Mutating an antibody Fv against a carrier domain-containing protein

The target was a carrier domain-containing protein from the Terrabacteria group, possibly a single domain of it: MTMLGAITKLVREYVDVDDDQLTRDTDPVRDLHLNSYDLMSIIGRLESDLGIEIGERDVRRLVTLGDLDDYIRSKLAA

The starting antibody Fv, numbered sequentially along VH and along VL, was: VH: EVQLVESGAEVKKPGSSVKVSCKASGGTSDNYEYTWVRQAPGQGLEWVGGFILFLGTANYAQKFQGRVTITADESTSTAYMELTSLTSEDTAVYYCAREPYFGPDDDHPWGQGTLVTVSS VL: DIQLTQSPSSLSASVGDRVTITCQASQDVNIRLNWYQQKPGKAPNLLIYDASRLQTGVPSRFRGSGSGTDFTFTISSLQPEDIATYYCQQDKESPDTFGQGTRLEIK

The structures and outcomes described here were all predicted by a model, and none was tested experimentally.

With R32Y in VL CDR-L1, predicted binding stayed about where it was. The arginine had sat close to the like charge of target R61. Tyrosine removed that pairing, rested against target R57 and D58, and hydrogen bonded to D58. Elsewhere, VH D30 gained hydrogen bonding to target S36, while VL K92 lost its salt bridge to target D58. The gains and losses may have cancelled. The starting sequence remained the working design, the base for each new mutation until something improved on it.

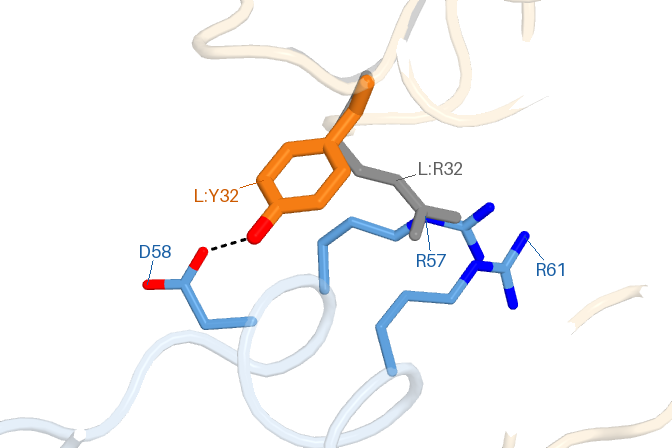
VL R32Y near target R57, D58 and R61, with the old binder laid onto the new pose, the old side chain gray, the new one orange and target residues blue. The close-ups each come from a single predicted structure, whose polar contacts are dashed; the text follows the consensus of the predictions, so the two can differ.

Y101Q in VH CDR-H3 was strongly unfavorable for predicted binding. The tyrosine had lain against target M40 and R60 and hydrogen bonded to the backbone of target E56. With glutamine, the model could not place the antibody reliably. Glutamine can form hydrogen bonds, but it probably lacked the shape to do both of tyrosine's jobs at once.

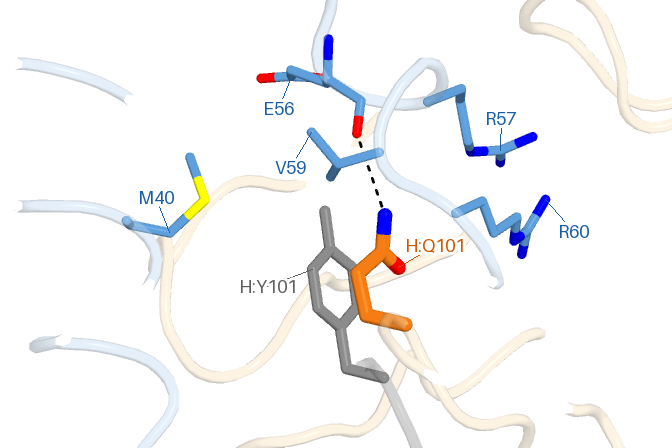
VH Y101Q with target M40, E56 and R60.

The model said VL R32L weakened the interface. Leucine removed the positive charge near target R61, as tyrosine had, but this design gave no dependable complex. One reading is that the position needed a side chain able to donate hydrogen bonds to this polar patch.

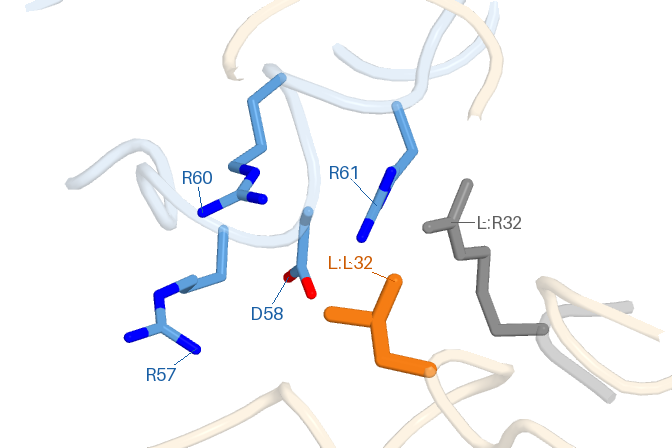
VL R32L beside target R57, D58, R60 and R61.

When K92E was made in VL CDR-L3, predicted binding fell sharply. The lysine had formed a salt bridge with D58 on a target helix. The new binding geometry was uncertain, but reversing the charge would be expected to turn that attraction into repulsion.

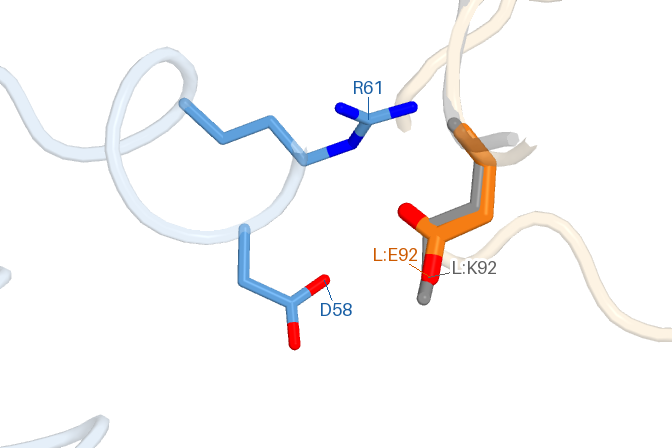
VL K92E laid onto the earlier pose, with target D58 and R61.

E33D in VH CDR-H1 was highly unfavorable for computed binding. The glutamate had made a salt bridge with R60 in a target loop, and the mutant had no well-defined docking. Aspartate keeps the charge but is one carbon shorter, which suggests that reach mattered here.

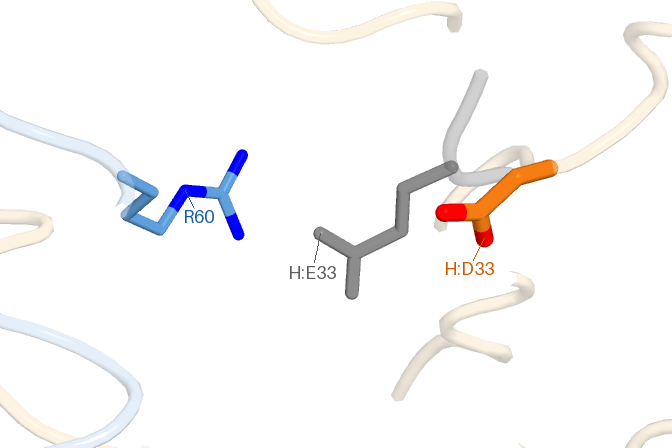
VH E33D overlaid on the earlier pose, with target R60.

According to the model, VL R32E greatly weakened the interface. On paper, replacing an arginine near target R61 with an acid trades repulsion for attraction, yet no trustworthy complex emerged. Target D58 also lay nearby and may have repelled the glutamate.

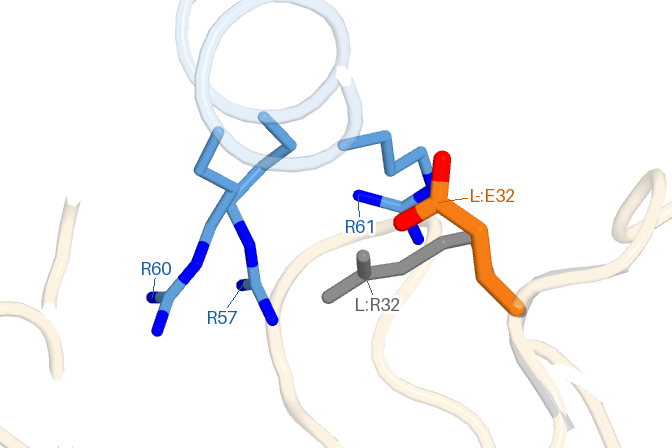
VL R32E placed on the earlier pose, near target R57, R60 and R61.

Making N31F in VH CDR-H1 lowered predicted binding. The asparagine had hydrogen bonded to target S36, and the phenylalanine's contacts could not be established. A bulky ring with no polar group was probably a poor partner for that small, polar serine.

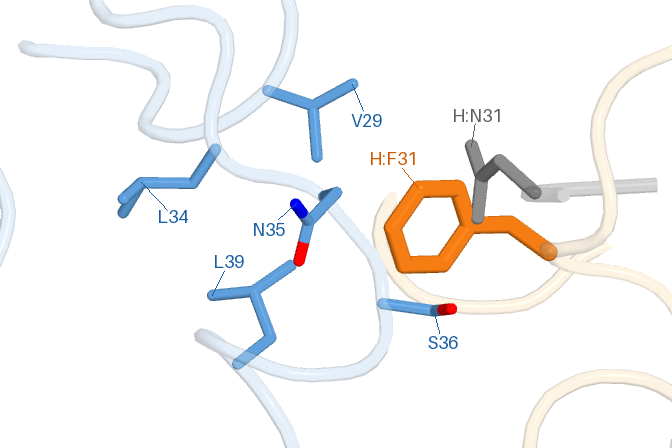
VH N31F among target V29, N35, S36 and L39.

P104K in VH CDR-H3 was unfavorable for modelled binding. Proline had nestled against target R30 and V63, whereas lysine made only a backbone hydrogen bond to R30. Nearby, VH F102 lost its contact with target I43. Proline's rigidity may have held the loop in shape, and a positive side chain beside an arginine was unlikely to compensate.

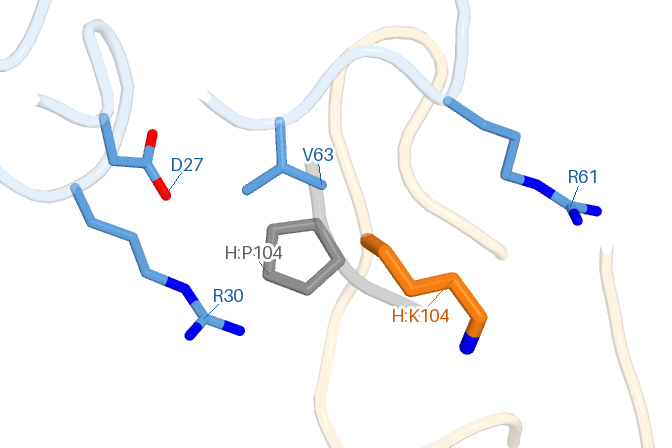
VH P104K with target D27, R30, R61 and V63.

The model indicated that F54W in VH CDR-H2 weakened the interface severely. Phenylalanine had leaned on S36 and M40, about one turn apart on a target helix. The tryptophan design did not settle into a clear arrangement, perhaps because the larger ring did not fit against that surface.

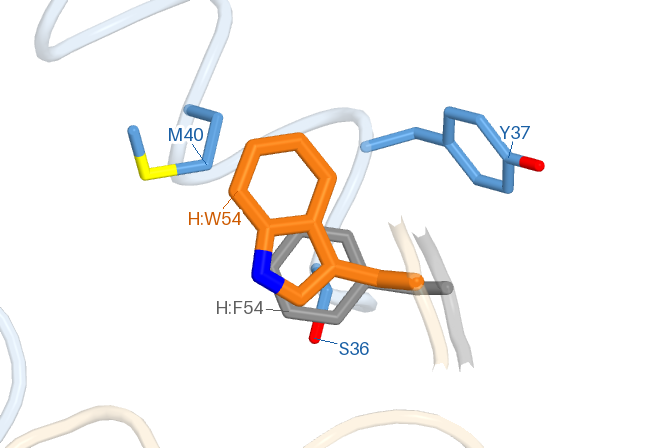
VH F54W next to target S36, Y37 and M40.

With VH Y101H, predicted binding dropped steeply. Where tyrosine had spanned target M40, R60 and the backbone of E56, histidine could not be positioned with any certainty. It is aromatic too, but smaller and more polar, so it may have covered the methionine poorly and fallen short of the backbone. A ring alone did not seem to be enough.

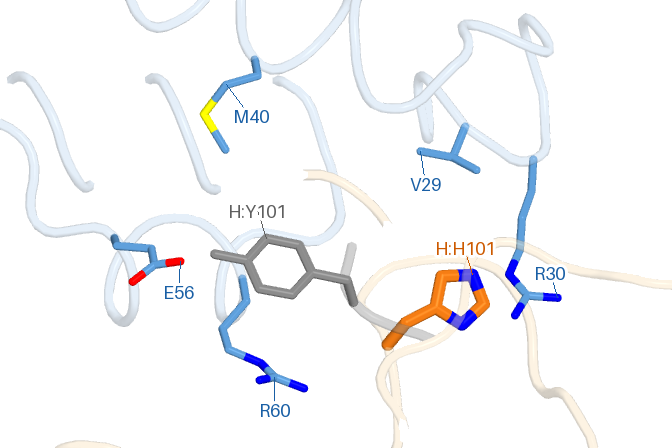
VH Y101H superimposed on the earlier pose, with target M40, E56 and R60.

S94K in VL CDR-L3 was unfavorable for predicted binding. Serine had only grazed target R57, and the mutant's placement was unresolved. A long, positive side chain so close to an arginine could have brought both crowding and repulsion.

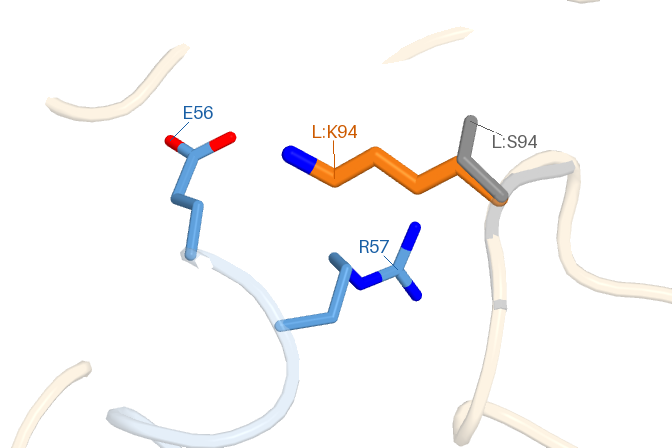
VL S94K laid onto the earlier pose, with target E56 and R57.

The model said D91R in VL CDR-L3 left the interface much weaker. The aspartate had made a backbone hydrogen bond to target R57, and no reliable structure showed whether that survived. The likelier problem was the side chain, since the mutation put a large positive group in place of a small acid near target R57, R60 and R61.

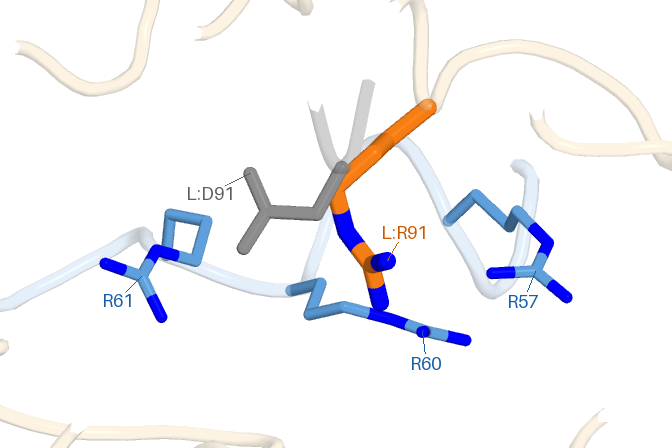
VL D91R near target R57, R60 and R61.

When VH Y101R was made, computed binding went down a long way. The model offered no credible complex to compare with tyrosine's contacts at target M40, E56 and R60. Arginine is long and readily donates hydrogen bonds, but it has no aromatic ring. It would also carry a positive charge toward target R60, which may have turned a packing partner into a source of repulsion.

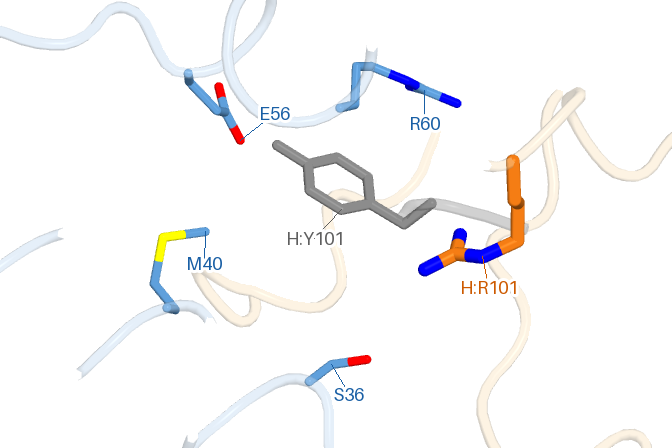
VH Y101R overlaid on the earlier pose, with target S36, M40, E56 and R60.

G103D in VH CDR-H3 was very unfavorable for modelled binding. Glycine had only brushed R60, L62 and V63 in a target loop, and it was unclear how the aspartate design would sit. Light contact does not always mean spare room. Having no side chain, glycine can approach closely and adopt backbone angles that other residues resist, and either property could have mattered between VH F102 and P104.

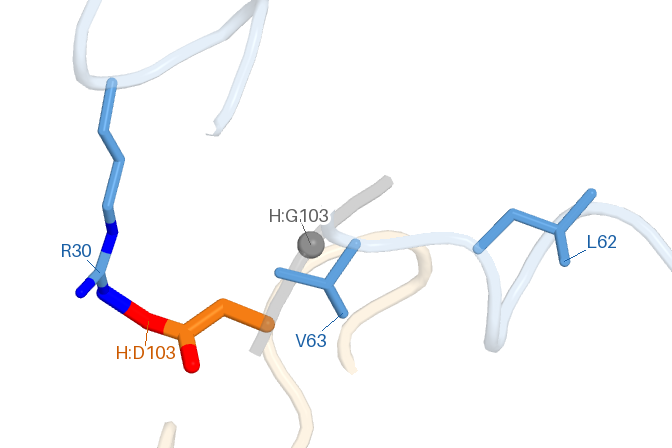
VH G103D with target R30, L62 and V63.

In the model, VL R32D weakened the interface drastically. Like glutamate, aspartate removed the like-charge pairing with target R61 but yielded no convincing structure. At this position, then, tyrosine had matched arginine, leucine had done worse, and both acids had done far worse. That order fits a site that rewards a hydrogen bond donor and penalizes negative charge near target D58, though this remains an inference.

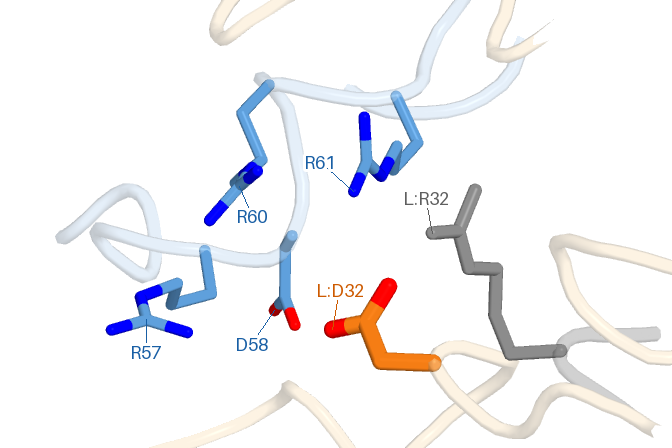
VL R32D beside target R57, D58, R60 and R61.

Making E93G in VL CDR-L3 raised predicted binding greatly. The glutamate had made only glancing contact with target R57, whereas glycine formed a backbone hydrogen bond to it. Packing spread on the other chain as well, with VH Y101 now against target E56 and VH F102 against target L62. An acid near an arginine looks useful, but this one had formed no salt bridge. Removing its side chain may have let the loop settle closer to R57 and seated the whole Fv more snugly. This became the working design, and VL E93G was carried forward.

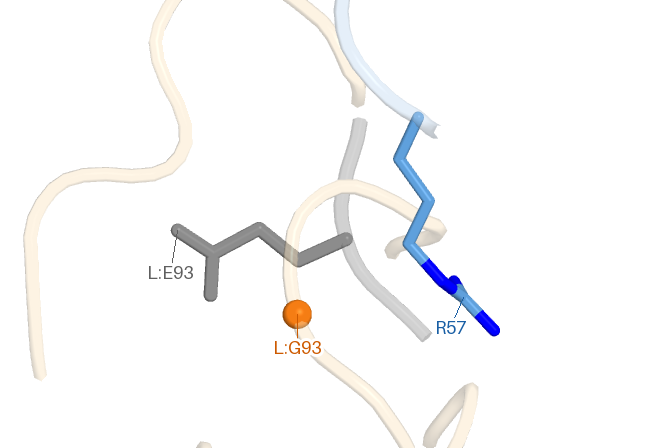
VL E93G with target R57.

VH Y101W, added on top of VL E93G, was strongly unfavorable for predicted binding. In the working design, the tyrosine lay against target M40, E56 and R60, hydrogen bonded to the backbone of E56, and shared a backbone-to-backbone hydrogen bond with target R61. With tryptophan, the arrangement of the complex was in doubt. Its larger ring system lacks a hydroxyl, and since glutamine, histidine and arginine had also fared badly, the site seemed to need tyrosine's particular size and hydrogen bonding geometry. The mutation was not kept.

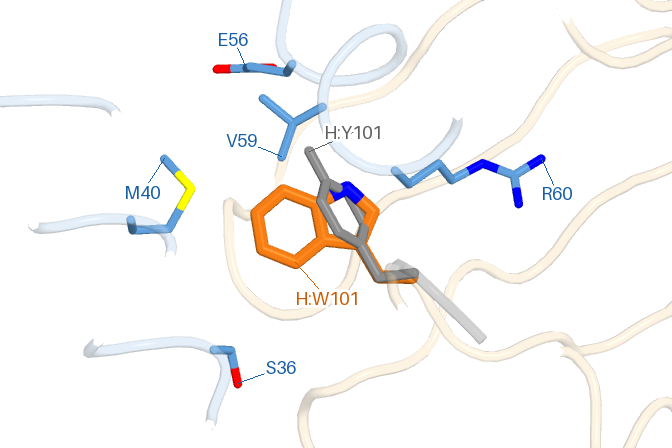
VH Y101W among target S36, M40, E56, V59 and R60.

The model said E99Y in VH CDR-H3, also made on top of VL E93G, strengthened the interface. The glutamate had formed a salt bridge with target R60, while the tyrosine made no consistent contact with the target, so the contacts at this position did not explain the gain. VH E33 still paired with target R60, which may have made a second acid dispensable, and the ring might have helped support the antibody's own loop. This became the new working design.

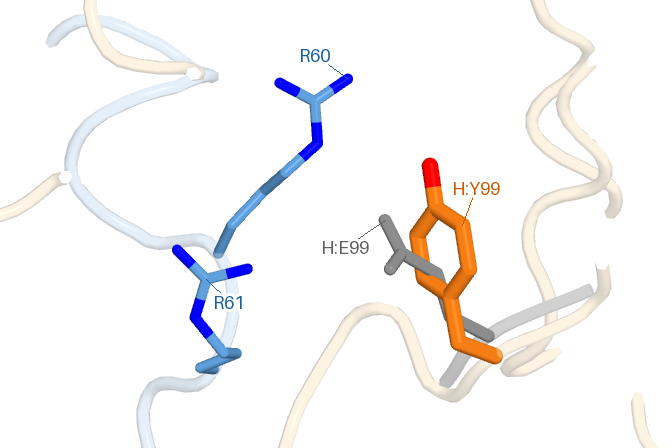
VH E99Y with target R60 and R61.

The best design overall was VL E93G/VH E99Y, which was predicted to bind far better than the starting Fv and had a confidently modelled interface. Its sequence was: VH: EVQLVESGAEVKKPGSSVKVSCKASGGTSDNYEYTWVRQAPGQGLEWVGGFILFLGTANYAQKFQGRVTITADESTSTAYMELTSLTSEDTAVYYCARYPYFGPDDDHPWGQGTLVTVSS VL: DIQLTQSPSSLSASVGDRVTITCQASQDVNIRLNWYQQKPGKAPNLLIYDASRLQTGVPSRFRGSGSGTDFTFTISSLQPEDIATYYCQQDKGSPDTFGQGTRLEIK

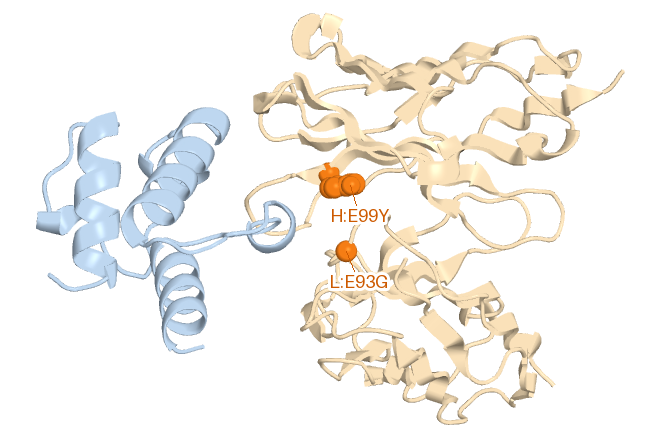
The whole final complex, with the target pale blue, the binder pale orange and the mutated residues VL G93 and VH Y99 as orange spheres.

The predictions favored a binder with an aromatic core over the target helix bearing M40. In the final complex, VH F54 covered target S36, Y37 and M40, and VH F102 lay against target S36, L39, M40, I43, V59 and L62, although F102 was never mutated. VH Y101 joined packing to backbone hydrogen bonding, and every replacement tried there did far worse. Tryptophan was disfavored at both VH 54 and VH 101. Next to this core, the model preferred glycine at VH 103, whose backbone bonded to that of target L62, proline at VH 104 against target V63, and the small, polar VH N31 at target S36.

Around the charged stretch from target R57 to R61, the predictions favored charges in specific places. These were a glutamate long enough to reach target R60 at VH 33, a lysine for target D58 at VL 92, and an aspartate at VL 91, which ended up paired with target R61. VL D50 and D96 also formed salt bridges, to target R61 and R57 respectively, but were not varied. VL 32 did best with arginine or tyrosine, and the final arginine hydrogen bonded to the target backbone at R57, D58 and R60 despite the like charge nearby.

The predicted gains came from replacing two glutamates, with glycine at VL 93 for a backbone contact to target R57 and tyrosine at VH 99 for reasons that stayed unclear. The changes to avoid, by the same predictions, were new positive side chains beside the target's arginines, acids at VL 32, VL 92 or VH 103, and resizing the rings at VH 54 and VH 101.